The site on this target, an Hpt domain-containing protein from Eubacteriales, is a largely helical surface crowded with charge. Glutamates and aspartates lie among arginines and lysines, with few hydrophobic side chains between them. A binder has to pay for stripping water from these groups, and a charge that suits one residue may repel its neighbour.

Target sequence: MTLQECYEKLGGDYGAVSSRLPSEKFIQKYVLKFAEDKTMELLESSFEGGNFDEAFRAAHTIKGMCQNLSFARLEKSSSALTEALRGGRSPEAPELLQRVREDYELTADTIKEYKSGL

The binder is a nanobody, numbered sequentially along its chain rather than by an antibody scheme.

Starting sequence: QVQLVESGGGLVQAGGSLRLSCAASGFTVSSNNMRWYRQAPGKEREWVAAINRRDGRTYYADSVKGRFTISRDNAKNTVYLQMNSLKPEDTAVYYCNVAPPGEKSEYIDYWGQGTQVTVSA

Modelled complex:
């Protein structure tokens, strides 16, 4: 699959990222690096362990990476979770974490499929 | 045409059990994250459980953890919610939900019509 097809499948905005970042090679580099990032593991473990300050920082980091890469679908779910964890755990945070899990899985799986065709 | 049809609700005594079914059509349950929600009268719809598409891992709201089990039968294209040790607080309409991947950040949630669960004291 092409990089544009990867973005379409994961619910990203290829037009936005390609107009903001300098080249397709640059975008590809950071898209592949996202799949190796461990922040989602940190989010899961900190949330389960009740460390909601760390969970907030992890969610915020994922949001920031998605903003930089224009991963619009995962950006929206991670943004909602970030706000649900700001200053403590809100009642809706477990549901919002489930939305992030699902979007992250889609994003990571799509990137792995893209990588396998290189 | 995504469709979800819940069944298996009813009246049950506290401490009892029920199994809900969600028959899906228009998509494959094994390829999608599937969820259960519930809505009690006068309350907002709340998330209950989810089963993730890839690894089949299950996740639960704190209020039902240890009592409820979500599962799927890929051959029947059906998702289940096994509800044990039921409490009057579990009284609600239960909804099956899927949100398949959309284009460009769009969430498209599909809901069934729901099935009523009533737990008597």
């Amino acid at each position: 699959m092409t990089l544009q097809e990867c973005y379409e499948k994961l619910g990203g905005d290829y037009g936005a990222v390609s107009s903001r970042l300098p080249s397709e090679k640059f975008i590809q580099k950071y898209v592949l690096k996202f799949a190796e990032d461990k922040t989602m593991e940190l989010l899961e473990s900190s949330f389960e362990g009740g460390n909601f300050d760390e969970a907030f920082r992890a969610a915020h980091t994922i949001k920031g990476m998605c903003q930089n890469l224009s991963f619009a679908r995962l950006e929206k779910s991670s943004s909602a979770l970030t706000e649900a964890l700001r200053g403590g755990r809100s009642p809706e945070a477990p549901e919002l974490l489930q939305r992030v899990r699902e979007d992250y899985e889609l994003t990571a799986d799509t990137i792995k499929e893209y990588k396998s065709g290189l | 045409q995504v469709q979800l049809v819940e069944s298996g609700g009813g009246l049950v005594q506290a401490g009892g059990s029920l199994r809900l079914s969600c028959a899906a059509s228009g998509f494959t349950v094994s390829s999608n994250n599937m969820r259960w929600y519930r809505q009690a009268p006068g309350k907002e719809r709340e998330w209950v459980a989810a089963i993730n598409r890839r690894d089949g891992r299950t996740y639960y709201a704190d209020s039902v953890k240890g009592r409820f089990t979500i599962s799927r039968d890929n051959a029947k294209n059906t998702v289940y919610l096994q509800m044990n040790s039921l409490k009057p607080e579990d009284t609600a309409v239960y909804y099956c939900n899927v949100a398949p991947p959309g284009e460009k950040s769009e969430y498209i949630d599909y809901w069934g019509q729901g099935t009523q669960v009533t737990v008597s004291a």

All structures here are computed, and every verdict on binding is a prediction from the modelled interface, not a measurement. Each mutant is compared with the parent, the best design up to that point.

Q: What does R35N, in the binder's CDR1, do?

A: It is expected to reduce affinity. Arg35 forms a salt bridge with the target's Glu102 and rests against the target's Arg99, despite their shared charge. The mutant has no reliable modelled pose. Short, neutral asparagine cannot replace the bridge, which probably matters more than relief from the repulsion.

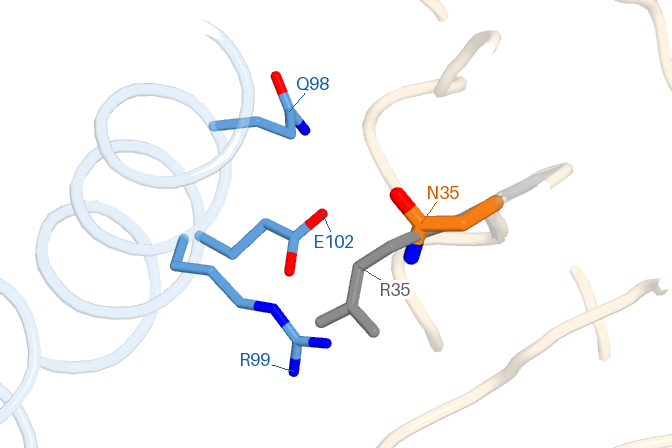
R35N overlaid on the parent's pose, with the old side chain gray, the new one orange, and the target's Gln98, Arg99 and Glu102 blue. These views use one predicted model apiece and draw its polar contacts as dashes; the discussion ignores those that don't recur across predictions.

Q: How does N52L in CDR2 fare together with S105G in CDR3?

A: By the model, this mutant is far less likely to bind. Asn52 hydrogen-bonds to the target's Gln98 and Glu105, which leucine's side chain cannot do. Ser105 sits against the target's Ala72 and Arg73, with a backbone hydrogen bond to Gly11, and glycine may loosen that stretch. No dependable pose emerges, and either swap could be responsible.

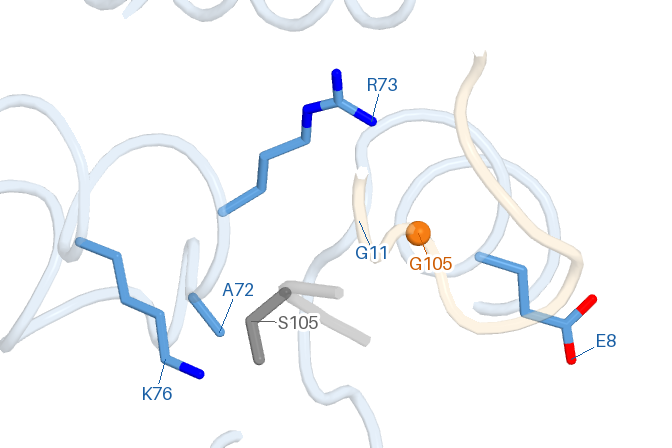
S105G overlaid on the parent's pose, near the target's Gly11, Ala72 and Arg73.

Q: What about N52Q?

A: This swap is expected to enhance affinity, and the mutant becomes the parent. Gln52 keeps the hydrogen bond to the target's Gln98 but gives up the one to Glu105, which now bonds to the binder's Asn33. The binder's Tyr107 also comes to rest on the target's Lys76. The longer amide may let neighbouring groups settle more comfortably.

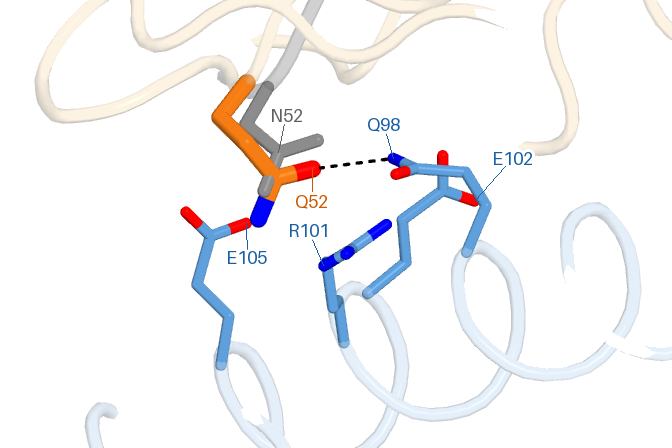
N52Q with the target's Gln98, Arg101, Glu102 and Glu105.

Q: What follows from R35G?

A: A large drop in affinity is expected. Glycine removes the whole side chain that pairs with the target's Glu102 and lies against Arg99, and the model cannot place the mutant with confidence. A lost bridge and an empty space are plausible causes.

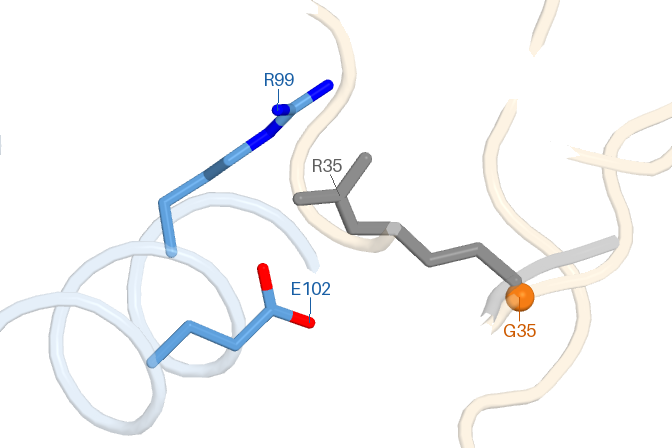
R35G overlaid on the parent's pose, beside the target's Arg99 and Glu102.

Q: What if Y59D in CDR2 is combined with S105D?

A: The model makes binding much less likely. Tyr59 lies against the target's Gln98 and Arg101, and Ser105 against Ala72. Aspartates might seem suited to the nearby arginines, but one removes a broad ring and the other brings charge up to a small nonpolar residue. The pose is uncertain, and the two effects cannot be separated.

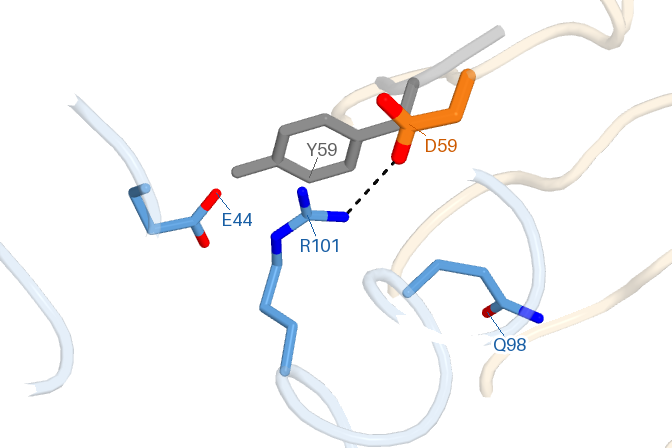
Y59D with the target's Glu44, Gln98 and Arg101.

Q: How do the CDR3 swaps S105G and Y107E work together?

A: They are expected to reduce affinity sharply. Tyr107 packs against the target's Arg73, Lys76 and Asp103, and hydrogen-bonds to Asp103 and the Arg73 backbone. Glutamate would bring a like charge toward Asp103, while glycine removes the side chain touching Ala72. Either may explain why no convincing pose is found.

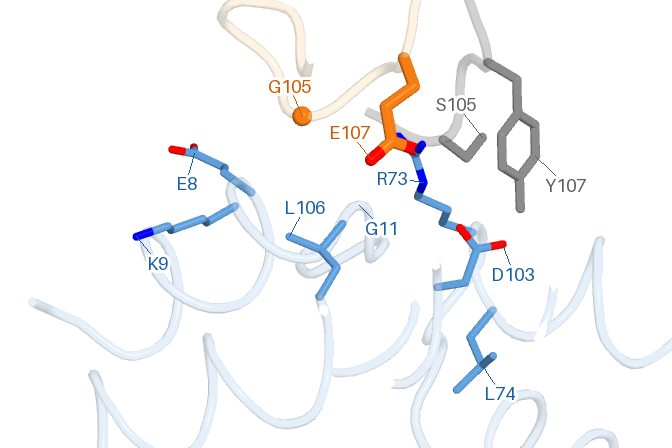
Y107E and S105G overlaid on the parent's pose, near the target's Gly11, Arg73 and Asp103.

Q: What is the effect of R35P?

A: Binding becomes far less likely, by the model, and the pose is unresolved. Proline offers no charge to the target's Glu102. It also lacks a backbone NH and may disturb the binder's strand here.

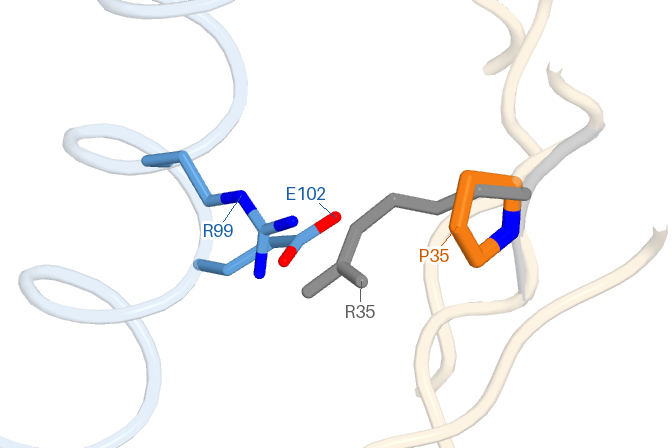
R35P overlaid on the parent's pose, beside the target's Arg99 and Glu102.

Q: How does K104I, in CDR3, compare?

A: It is expected to reduce affinity greatly. Lys104 only grazes the target's Gly11, so its contacts do not explain the loss of a reliable pose. Its charge may help at a distance, or branched isoleucine may change the loop's shape.

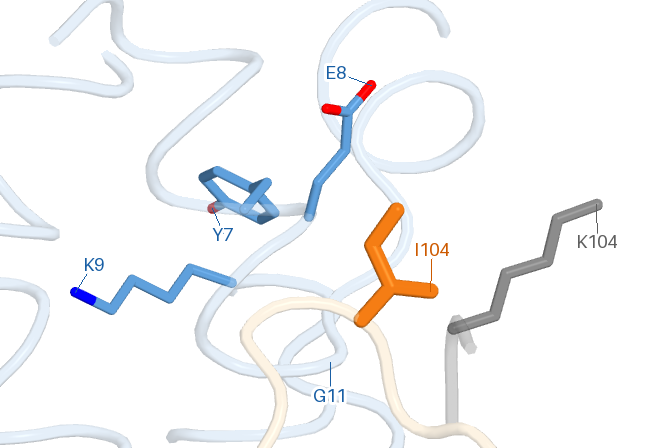
K104I overlaid on the parent's pose, near the target's Glu8, Lys9 and Gly11.

Q: And Y59R?

A: This mutant is much less likely to bind, by the model, which finds no firm placement for it. Arginine replaces the ring lying on the target's Gln98 and Arg101 and would bring positive charge toward the latter. With the earlier aspartate mutant, this suggests that a neutral, flat surface suits the spot.

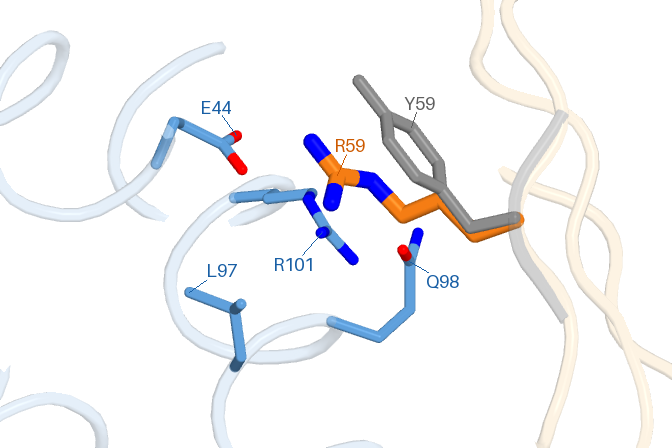
Y59R overlaid on the parent's pose, near the target's Glu44, Gln98 and Arg101.

Q: What happens with Y107F?

A: Expected affinity falls steeply. Phenylalanine keeps the ring but lacks the hydroxyl, the side chain's only means of hydrogen bonding to the target's Asp103 or the Arg73 backbone. No trustworthy pose remains, which suggests that packing alone is not enough here.

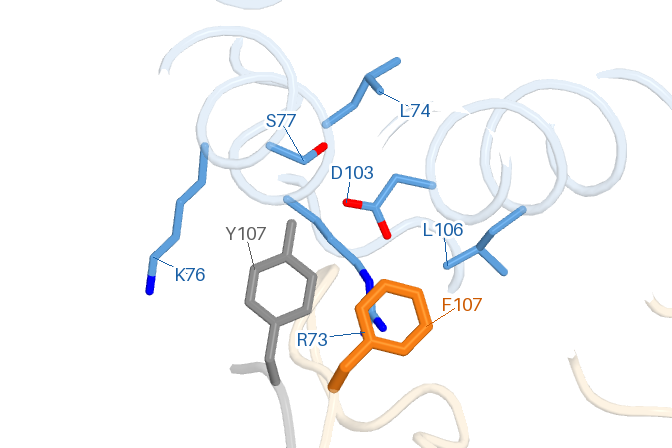
Y107F overlaid on the parent's pose, near the target's Arg73, Lys76 and Asp103.

Q: What does E103K, in CDR3, do?

A: The mutant is more likely to bind, by the model, and takes over as parent. Neither Glu103 nor Lys103 makes lasting contact with the target, and the binder's Tyr107 loses its packing on the target's Lys76, so contacts do not account for the gain. Longer-range attraction to acidic residues such as the target's Glu8 is one possibility.

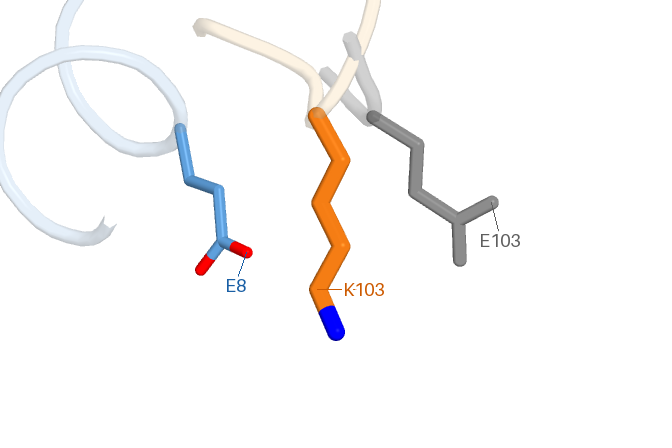
E103K with the target's Glu8.

Q: How does R54Q, in CDR2, fare?

A: It is expected to reduce affinity substantially. Arg54 packs against the target's Glu105 and Asp109, forms salt bridges with both, and bonds to Glu105 through its backbone. Glutamine would ease repulsion from the target's Lys112, but the mutant has no reliable pose. The acidic pair probably needs a positive partner.

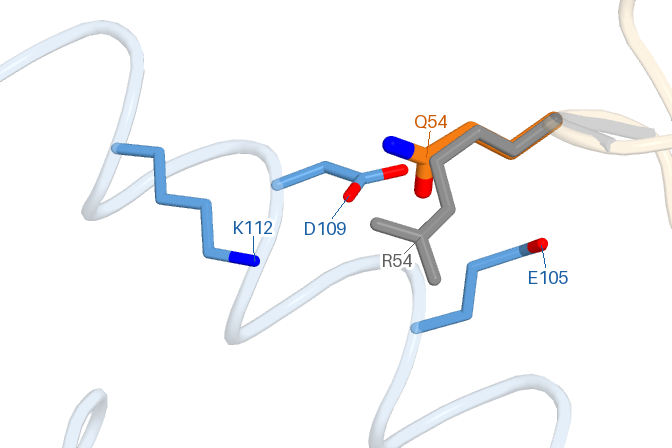
R54Q overlaid on the parent's pose, near the target's Glu105, Asp109 and Lys112.

Q: What comes of S105A?

A: By the model, binding is far less likely. In this parent, Ser105 nestles against the target's Ala72 and Lys76. Alanine removes only the hydroxyl, yet the pose becomes uncertain. That group may fill space or steady the loop, though no hydrogen bond to the target explains it.

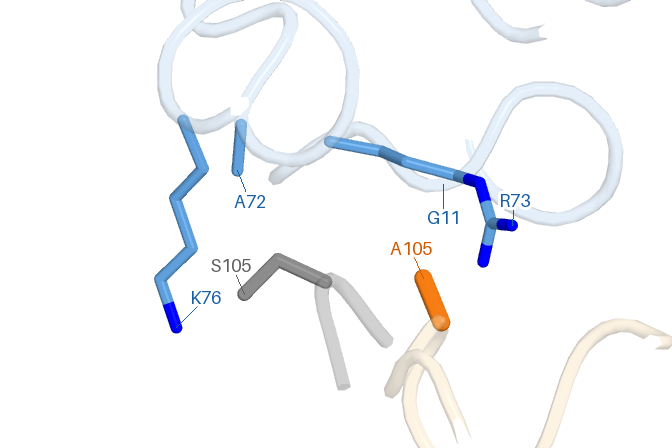
S105A overlaid on the parent's pose, near the target's Ala72, Arg73 and Lys76.

Q: What about E106Y with Y107L, side by side in CDR3?

A: The pair is expected to reduce affinity markedly. Glu106 just brushes the target's Arg73, while Tyr107 packs on it and hydrogen-bonds to Asp103. The model settles on no pose. Leucine cannot make that bond, which fits the phenylalanine result, but the new tyrosine may contribute too.

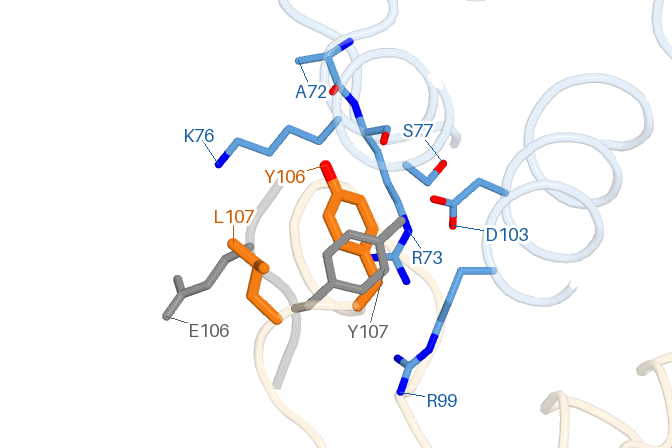
Y107L and E106Y overlaid on the parent's pose, near the target's Arg73, Lys76 and Asp103.

Q: How do P100V and S105T, both in CDR3, fare together?

A: They are expected to enhance affinity greatly, and both pass into the new parent. Pro100 has only a glancing contact with the target's Arg73, and Val100 has no steady one. Thr105 keeps a hydroxyl, adds a methyl, and packs on the target's Ala72 and Arg73 instead of Ala72 and Lys76. The backbones of the binder's Gly102 and Lys104 gain hydrogen bonds to Arg73.

Elsewhere, the binder's Arg53 gains packing on the target's Glu105, and the binder's Asp55 no longer lies close to that like charge. Some packing is lost, of Arg35 on the target's Arg99 and of Tyr37 on its Glu95. CDR3 may fit better around Arg73, but neither swap can be credited alone.

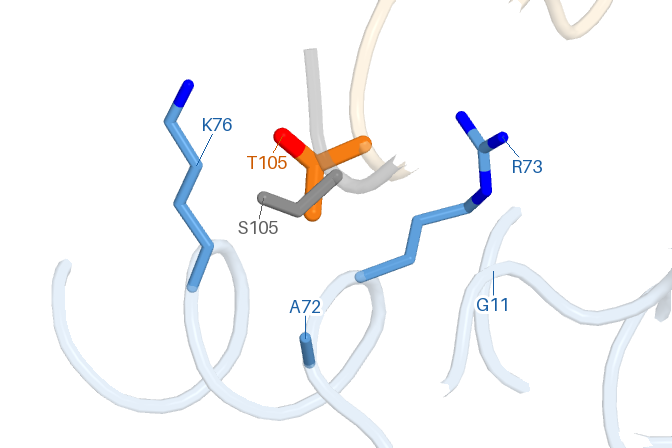
S105T with the target's Gly11, Ala72, Arg73 and Lys76.

Q: What does Q52R do?

A: This mutant is far less likely to bind, by the model. Arg52 forms salt bridges with the target's Glu44 and Glu105 and packs on Glu105, but loses the hydrogen bond to Gln98. The new bridges may not repay the cost of fitting a bulky charge near the binder's Arg53 and Arg54, which already engage Glu105.

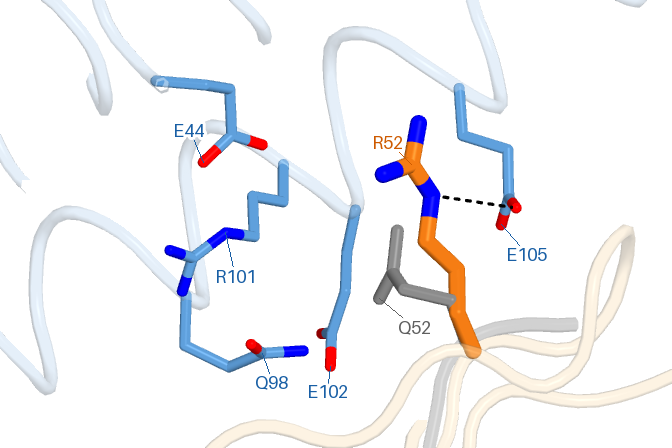
Q52R with the target's Glu44, Gln98 and Glu105.

Q: What is the result of R35Q?

A: Affinity is expected to fall a long way. Gln35 merely skims the target's Gln98, and the salt bridge to Glu102 is gone. The binder's Gln52 gains a hydrogen bond to the target's Glu105, while Arg54 loses its backbone bond there. Every replacement at position 35 removes the positive charge and does worse, which points to the bridge.

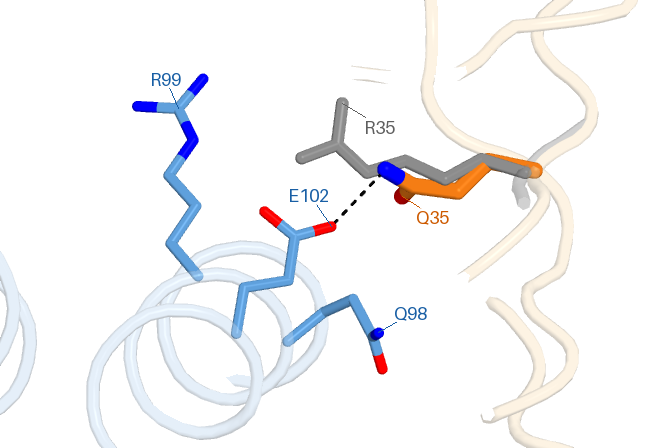
R35Q with the target's Gln98, Arg99 and Glu102.

The best design carries N52Q, P100V, E103K and S105T. It has a confidently modelled interface and is predicted to be far more likely to bind than the starting nanobody.

Final sequence: QVQLVESGGGLVQAGGSLRLSCAASGFTVSSNNMRWYRQAPGKEREWVAAIQRRDGRTYYADSVKGRFTISRDNAKNTVYLQMNSLKPEDTAVYYCNVAVPGKKTEYIDYWGQGTQVTVSA

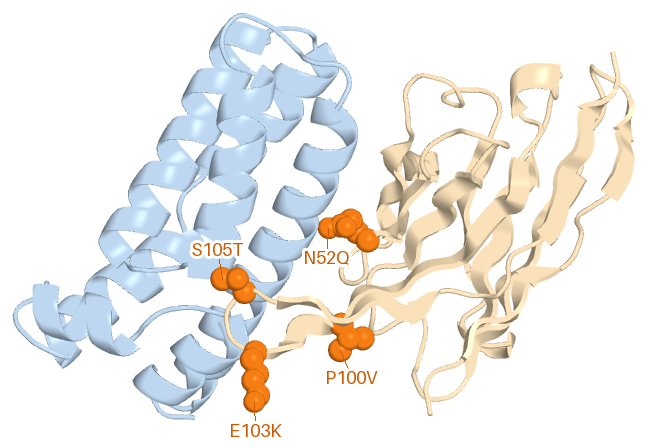
The final complex, with the target pale blue, the binder pale orange, and side chains that differ from the start as orange spheres.

For this target, the predictions favor arginine at binder position 35, facing Glu102, and at 54, facing the acidic patch of Glu105 and Asp109, even with like charges nearby. They favor a neutral amide at 52, preferably glutamine, for the target's Gln98. Tyrosine suits 59, where it covers the target's Arg101, and 107, where its hydroxyl can reach Asp103. The binder's Trp47 also covers the target's Pro94, Glu95 and Gln98, though no swap tests it.

In CDR3, the predictions favor lysines at 103 and 104 and a small hydroxyl-bearing residue at 105, best as threonine paired with Val100, in a loop whose backbone bonds to the target's Arg73. They weigh against neutralizing Arg35 or Arg54, stripping the hydroxyl from 105 or 107, and placing charge at 52 or 59, even where it creates new salt bridges.